Scientist: The target is the heme-degrading monooxygenase HmoA from Burkholderiales: MILEVASLMIRPGGQAAFEAAFEKAQRLIVGIDGYLSHELQHSIEHEHHYTLLIEWRSLEAPTLGFRKSPGFLRWRELLQEHLEVPPSIEHFQAVAAPARAFRPD

The starting nanobody, numbered sequentially along its chain, is: QVQLVETGGGLVQPGGSLKLSCAASGSISSFDMMGWYRQAPGKQRELVATMFKGGGVLSEDSVKGRFTISRDNAKNTVYLQMNSLKPEDTAVYYCNALNLGWSYDDYWGQGTQVTVSS

Here is the predicted structure of the unmutated complex.
């Protein structure tokens, strides 16, 4: 399992419009082979900062699967205007101890 | 636009070694990811090893301990040292350079054949 963390810096005053656009855009990732889950979080300290967390089965799923799909172009089209700068993206894997998911459901 | 050219493929016996090179026509230090994929006949292309701008490396489990990715930014070249080669490593190996975020810069080489057989 790979955790993708995207730091999203939203243009001032654009939070509601971004969240509405994200509601549409999120459908484009849920159908990608290797997608597991995602969550969009809003920073408490920094009003214009969001973090998008996506769990993938493998590193190839976002980097080969999603980014080479027509869905990625639509994703960028829907979201790009809302961001002040391009997203900062980093990928993480679990530390062996502890080997727990964030919260079991 | 960046061109990627792979070299170093060939025929090798099981247990042997090869070193693949991927020469880029421009600076490689700006890419978020550079690495190696492979495609065996009748199989899907799969990640072998990738190197991130920050120096981190991710490798497929089946090649960990046998394959080592490295780069030389001055030569704009990424390498894959392949040791203890097995018949299942037989594939066309592709170099890839990729930026994350909004950039759609996704470059591939033409591939180099690696054949492991006795």
């Amino acid at each position: 399992m790979i955790l993708e963390v995207a730091s999203l810096m939203i243009r001032p005053g654009g939070q509601a419009a971004f969240e509405a656009a994200f509601e549409k855009a999120q459908r484009l990732i849920v159908g990608i082979d290797g997608y597991l889950s995602h969550e969009l979080q809003h920073s408490i300290e920094h009003e214009h900062h969001y973090t998008l967390l996506i769990e993938w089965r493998s590193l190839e799923a976002p980097t080969l699967g999603f980014r080479k799909s027509p869905g990625f172009l639509r994703w960028r089209e829907l979201l790009q205007e809302h961001l002040e700068v391009p997203p900062s993206i980093e990928h993480f894997q679990a530390v062996a101890a502890p080997a727990r998911a964030f919260r079991p459901d | 636009q960046v061109q990627l050219v792979e070299t170093g493929g060939g025929l090798v016996q099981p247990g042997g070694s090869l070193k693949l090179s991927c020469a880029a026509s421009g600076s490689i230090s700006s890419f978020d990811m550079m690495g190696w994929y492979r495609q065996a006949p009748g199989k899907q292309r799969e990640l072998v090893a990738t190197m991130f701008k920050g120096g981190g490396v991710l490798s497929e489990d089946s090649v960990k301990g046998r394959f080592t990715i490295s780069r030389d930014n001055a030569k704009n070249t990424v390498y894959l040292q392949m040791n203890s080669l097995k018949p299942e490593d037989t594939a066309v190996y592709y170099c890839n350079a990729l930026n994350l975020g909004w950039s759609y810069d996704d470059y591939w080489g033409q591939g180099t054949q690696v054949t492991v057989s006795s």

Colleague: All structures and changes in binding here are computed, and none is confirmed by measurement.

Scientist: The first mutant has N99I and L100E in CDR3. N99 makes a backbone hydrogen bond to target R67, and L100 rests against target I89 and H91.

Colleague: It is predicted to bind worse than the starting design, our reference, and cannot be placed reliably. A charge may suit that partly hydrophobic strand surface poorly.

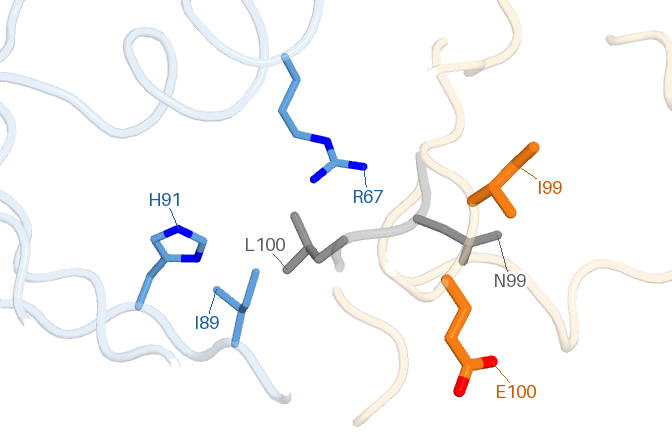
N99I and L100E overlaid on the earlier pose near R67, I89 and H91, with old side chains gray, new ones orange and target residues blue. The close-ups each come from a single predicted structure, whose polar contacts are dashed; a bond that most other predictions lack is treated as absent in the text.

Scientist: What about G101E with W102N? G101 has a backbone hydrogen bond to target R67, while W102 nestles among target W75, R76, L79, Q80, L83, P86 and P87.

Colleague: The pair is predicted to weaken binding sharply, leaving the pose uncertain. Asparagine probably cannot fill that largely hydrophobic pocket, though the glutamate may also hurt.

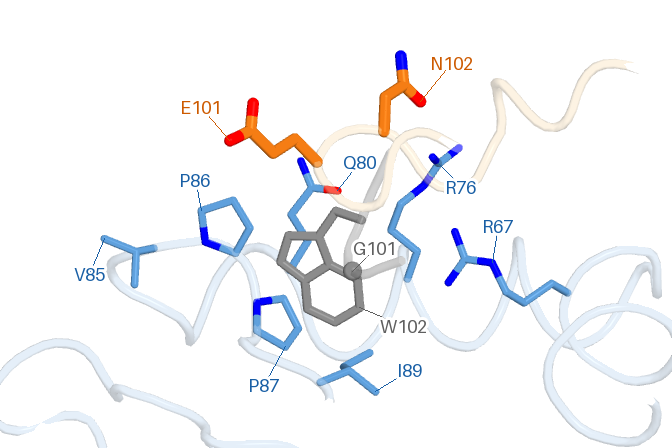
G101E and W102N overlaid on the earlier pose near target R67, R76 and P87.

Scientist: And T50M with N96L? T50 in CDR2 grazes target L59, and N96 in CDR3 has no regular partner.

Colleague: Predicted binding hardly changes, so the reference stays. L96 reaches target L64, but M50 finds nothing, and binder L47 and W102 shed some contacts, perhaps offsetting the gain.

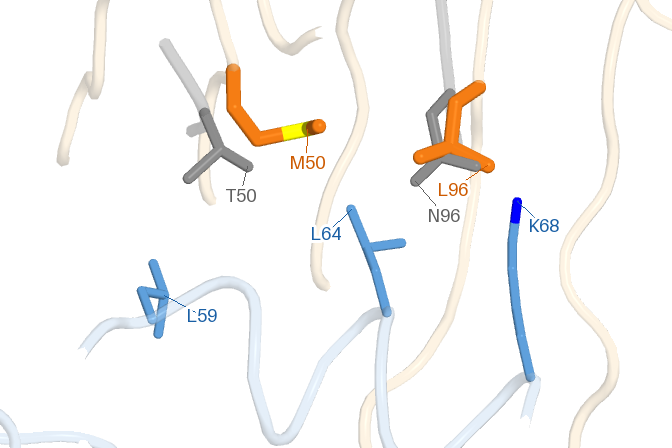
T50M and N96L with target L59, L64 and K68.

Scientist: Next come F52V and G101M. F52 in CDR2 leans on target L59, and G101 has its bond to R67.

Colleague: This mutant comes out behind in the prediction, with no dependable pose. Valine may be too short to reach L59, or methionine too bulky for the loop.

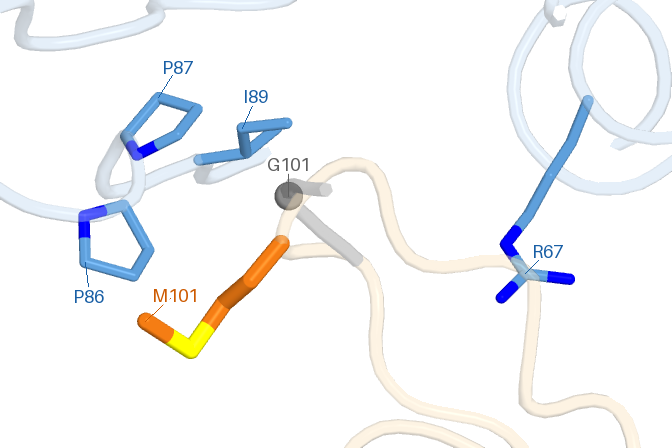
G101M with target R67, P86, P87 and I89.

Scientist: How about L98M and Y104S in CDR3? L98 touches target T63 and R67, and Y104 lies against target F72 and L73.

Colleague: They are predicted to strengthen binding, and both enter the reference. M98 keeps T63, S104 only brushes R67, and binder W102 trades target Q80 and P86 for L8. Losing the tyrosine might let the loop settle differently, but neither mutation appears alone.

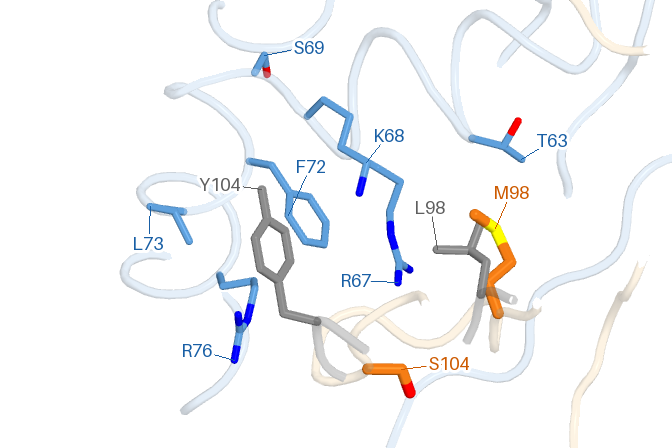
L98M and Y104S with target T63, R67, F72 and L73.

Scientist: Then L58F with L100I? L58 in CDR2 meets target L59, and L100 meets target I89 and H91.

Colleague: The prediction is about level, so neither is kept. F58 holds L59, I100 retains only I89, and binder E60 approaches the like-charged target E60. Both positions seem to tolerate these hydrophobic swaps.

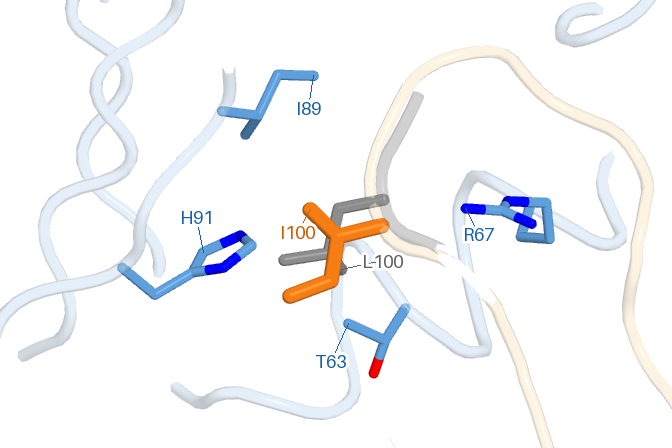
L100I with target I89 and H91.

Scientist: Take G101D and W102F. G101 bonds to target R67, and W102 now sits among target L8, W75, L79, L83 and P87, with a backbone bond to R76.

Colleague: Predicted binding is far worse, and the pose is unresolved. A smaller ring may underfill the pocket, and aspartate may strain a turn that glycine makes easily.

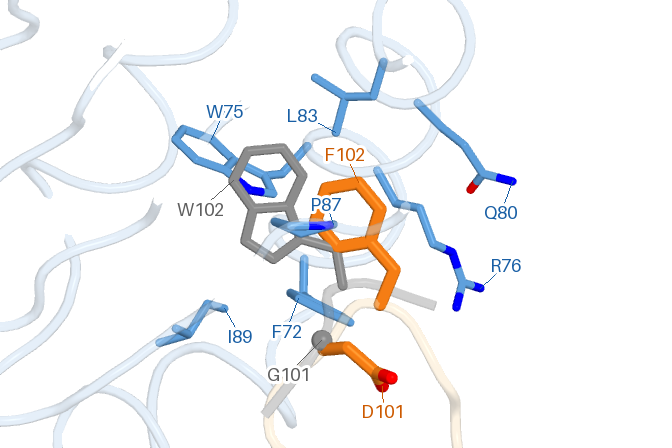
G101D and W102F with target W75, R76, L83 and P87.

Scientist: What of D105Y and D106N in CDR3? D105 skims target R67, and D106 forms a salt bridge with target K68.

Colleague: These are predicted to weaken binding, and no clear placement emerges. Removing negative charge beside an arginine and a lysine plausibly costs attraction.

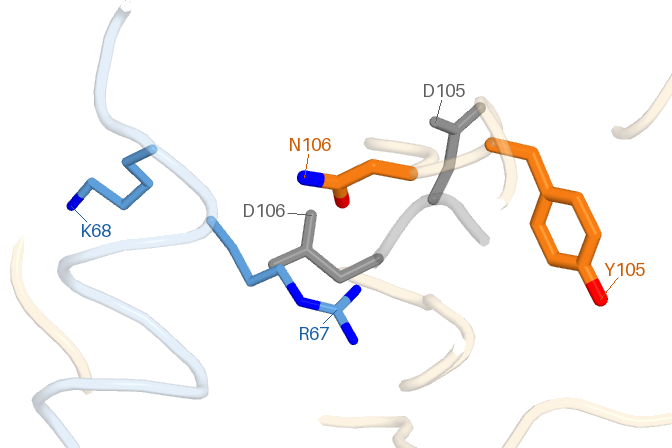
D105Y and D106N with target R67 and K68.

Scientist: And M33L with D105W? M33 in CDR1 presses against target T63, while D105 is at the edge of R67.

Colleague: The mutant falls behind in the prediction. L33 scarcely reaches T63, and W105 still only skims R67. The shorter leucine seems to give up packing that the tryptophan does not replace.

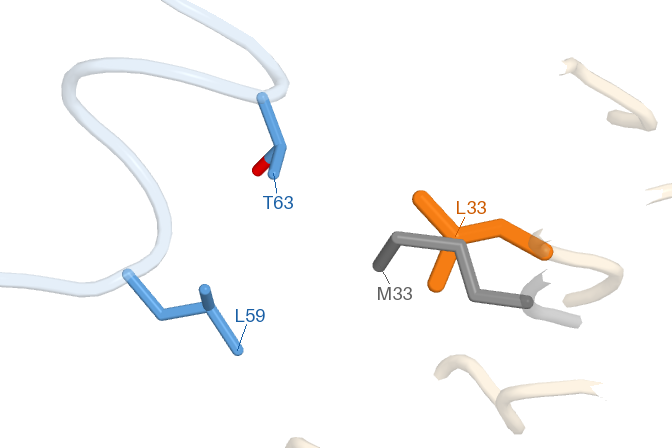
M33L with target L59 and T63.

Scientist: Now L58Y and G101A, where L58 touches target L59 and G101 bonds to target R67.

Colleague: This one comes out ahead in the prediction and becomes the reference. Both contacts survive, binder L100 adds a backbone bond to R67, and W102 gains target F72 and I89. The loop may sit more snugly, though the credit cannot be divided.

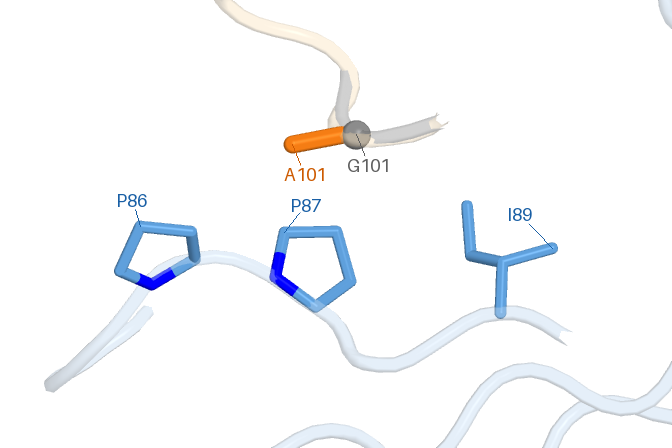
G101A with target P86, P87 and I89.

Scientist: What happens with W102F and D106Y? W102 occupies its pocket, and D106 now makes salt bridges with target R67 and K68.

Colleague: A large loss of binding is predicted. F102 stays in the pocket but loses target L8, F72 and I89. Y106 touches K68 without a salt bridge, and binder M98 and W108 lose contacts too. Both ring size and charge probably matter.

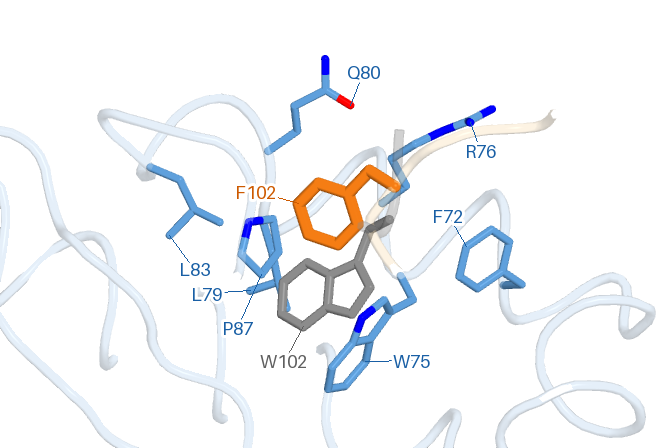
W102F with target W75, R76, L79, L83 and P87.

Scientist: And F52I with S103Y? F52 rests on target L59, and S103 in CDR3 lightly touches target R76 and Q80.

Colleague: It is predicted to bind worse. Y103 gains packing against target Q80 and P86, but I52 loses L59, and binder D106 loses its bridge to K68. Those losses apparently outweigh the gains.

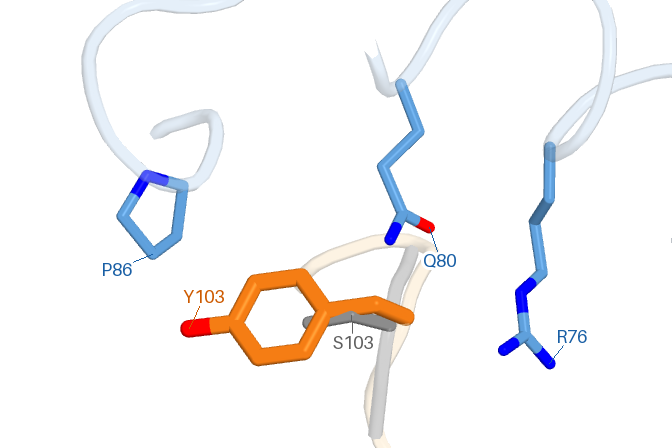
S103Y with target R76, Q80 and P86.

Scientist: Consider Y58D and D106P. Y58 covers target L59, and D106 pairs with target R67 and K68.

Colleague: That mutant lands far behind in the prediction, without a trustworthy pose. Aspartate is a poor partner for leucine, while proline removes a charge and restricts the backbone. Either could be responsible.

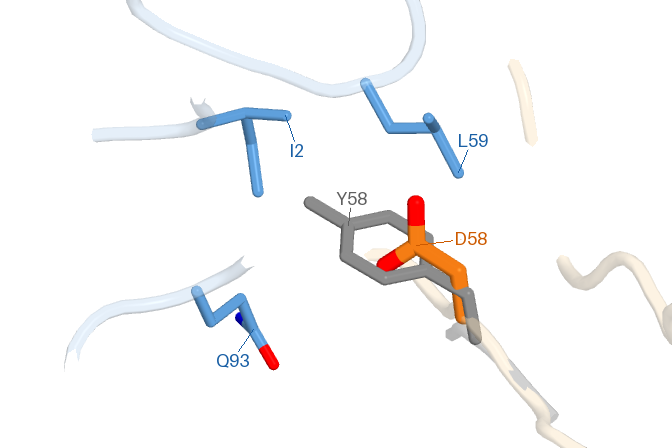
Y58D overlaid on the earlier pose near target I2, L59 and Q93.

Scientist: What about Y58V with S103P? Again Y58 is on target L59, and S103 borders target R76 and Q80.

Colleague: Binding is predicted to weaken greatly, and the placement is doubtful. Valine offers L59 less surface, and proline could distort the loop right beside W102.

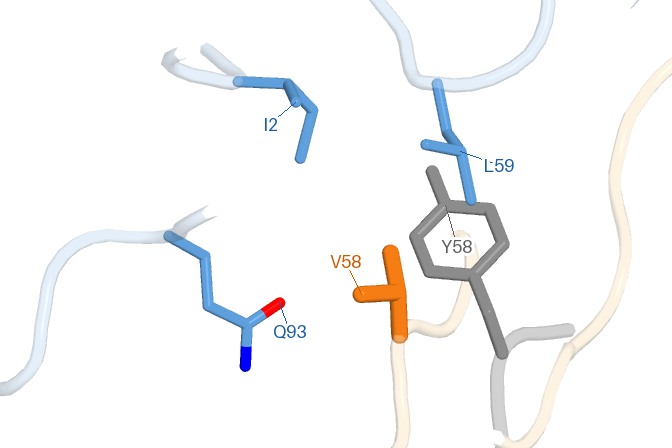
Y58V with target I2, L59 and Q93.

Scientist: Then M34V and A101G? M34 in CDR1 makes no lasting contact, and A101 has the backbone bond to target R67.

Colleague: The pair is predicted to strengthen binding and joins the reference. V34 stays off the target, and G101 just grazes target P86, P87 and I89. Backbone bonds to R67 shift from binder positions 100 and 101 to S103 and D105. Alanine thus looks dispensable, but the contacts don't clearly explain the gain.

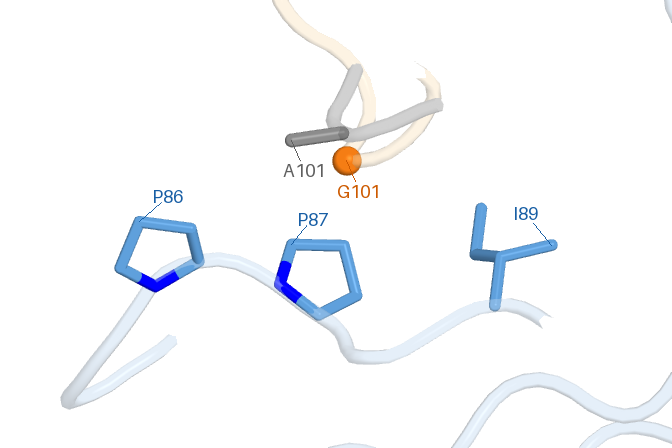
A101G with target P86, P87 and I89.

Scientist: Suppose M98L and S104Y restore the original residues. M98 now lies along target R67, and S104 brushes target R67 and R76.

Colleague: The reversal is predicted to bind worse. L98 keeps R67, and Y104 bonds to R67 through the backbone and regains target F72 and L73. However, W102 loses target L8 and F72, and D105 loses its R67 bond. The tyrosine may be displacing W102, though the leucine could contribute.

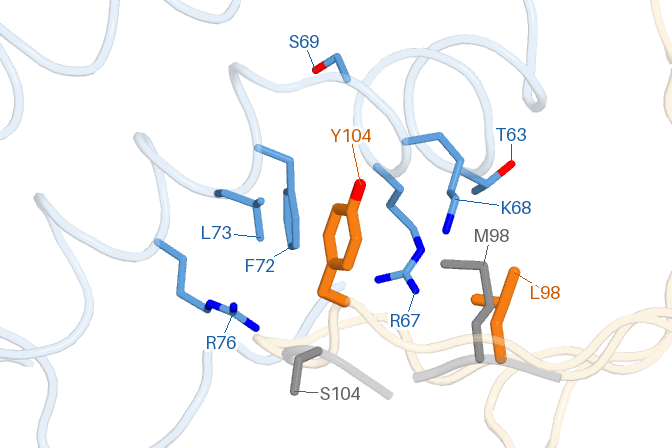
M98L and S104Y with target R67, F72, L73 and R76.

Scientist: And G56S with M98Q? G56 in CDR2 has no consistent partner, and M98 lies along target R67.

Colleague: The prediction puts it ahead, so both are kept. S56 stays off the target, while Q98 hydrogen-bonds to R67 and the backbone of T63. In the framework, Y37 bonds to target T63 and R45 meets target L64, although D106 loses its K68 bridge and W102 loses F72. Glutamine's amide plausibly suits this polar spot, but its effect is not isolated.

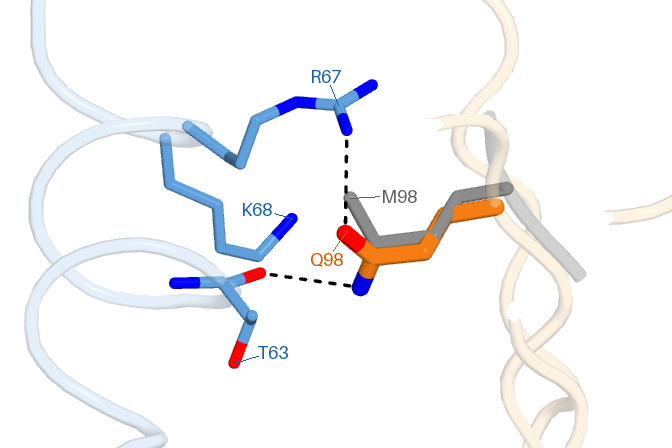
M98Q with target T63, R67 and K68.

Scientist: Which design is best overall?

Colleague: That last mutant, which is predicted to bind far better than the start. It carries M34V, G56S, L58Y, L98Q and Y104S: QVQLVETGGGLVQPGGSLKLSCAASGSISSFDMVGWYRQAPGKQRELVATMFKGGSVYSEDSVKGRFTISRDNAKNTVYLQMNSLKPEDTAVYYCNAQNLGWSSDDYWGQGTQVTVSS

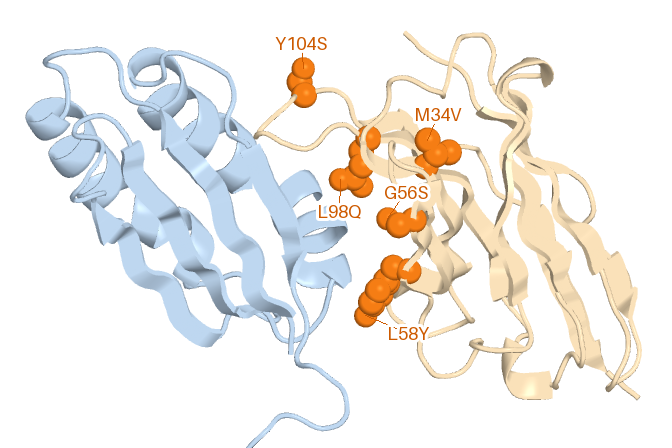
The final complex, with the target pale blue, the binder pale orange and side chains that differ from the start as orange spheres.

Scientist: So what does this target want from a binder?

Colleague: The predictions favor tryptophan at binder position 102, filling the pocket of target L8, W75, L79, L83 and P87, with small residues at 101, 103 and 104. They favor hydrogen bonds to target R67 from the CDR3 backbone and a glutamine at 98, which also reaches T63. Target L59 and L64 suit large hydrophobic partners, such as binder L47, Y58 and W108, and binder M33, F52 and L100 are worth keeping.

The cautions all come from paired mutations. The predictions disfavor shrinking binder positions 52, 58 or 102, putting acids at 58, 100 or 101, placing proline at 103 or 106, and removing the aspartates at 105 and 106 beside target R67 and K68.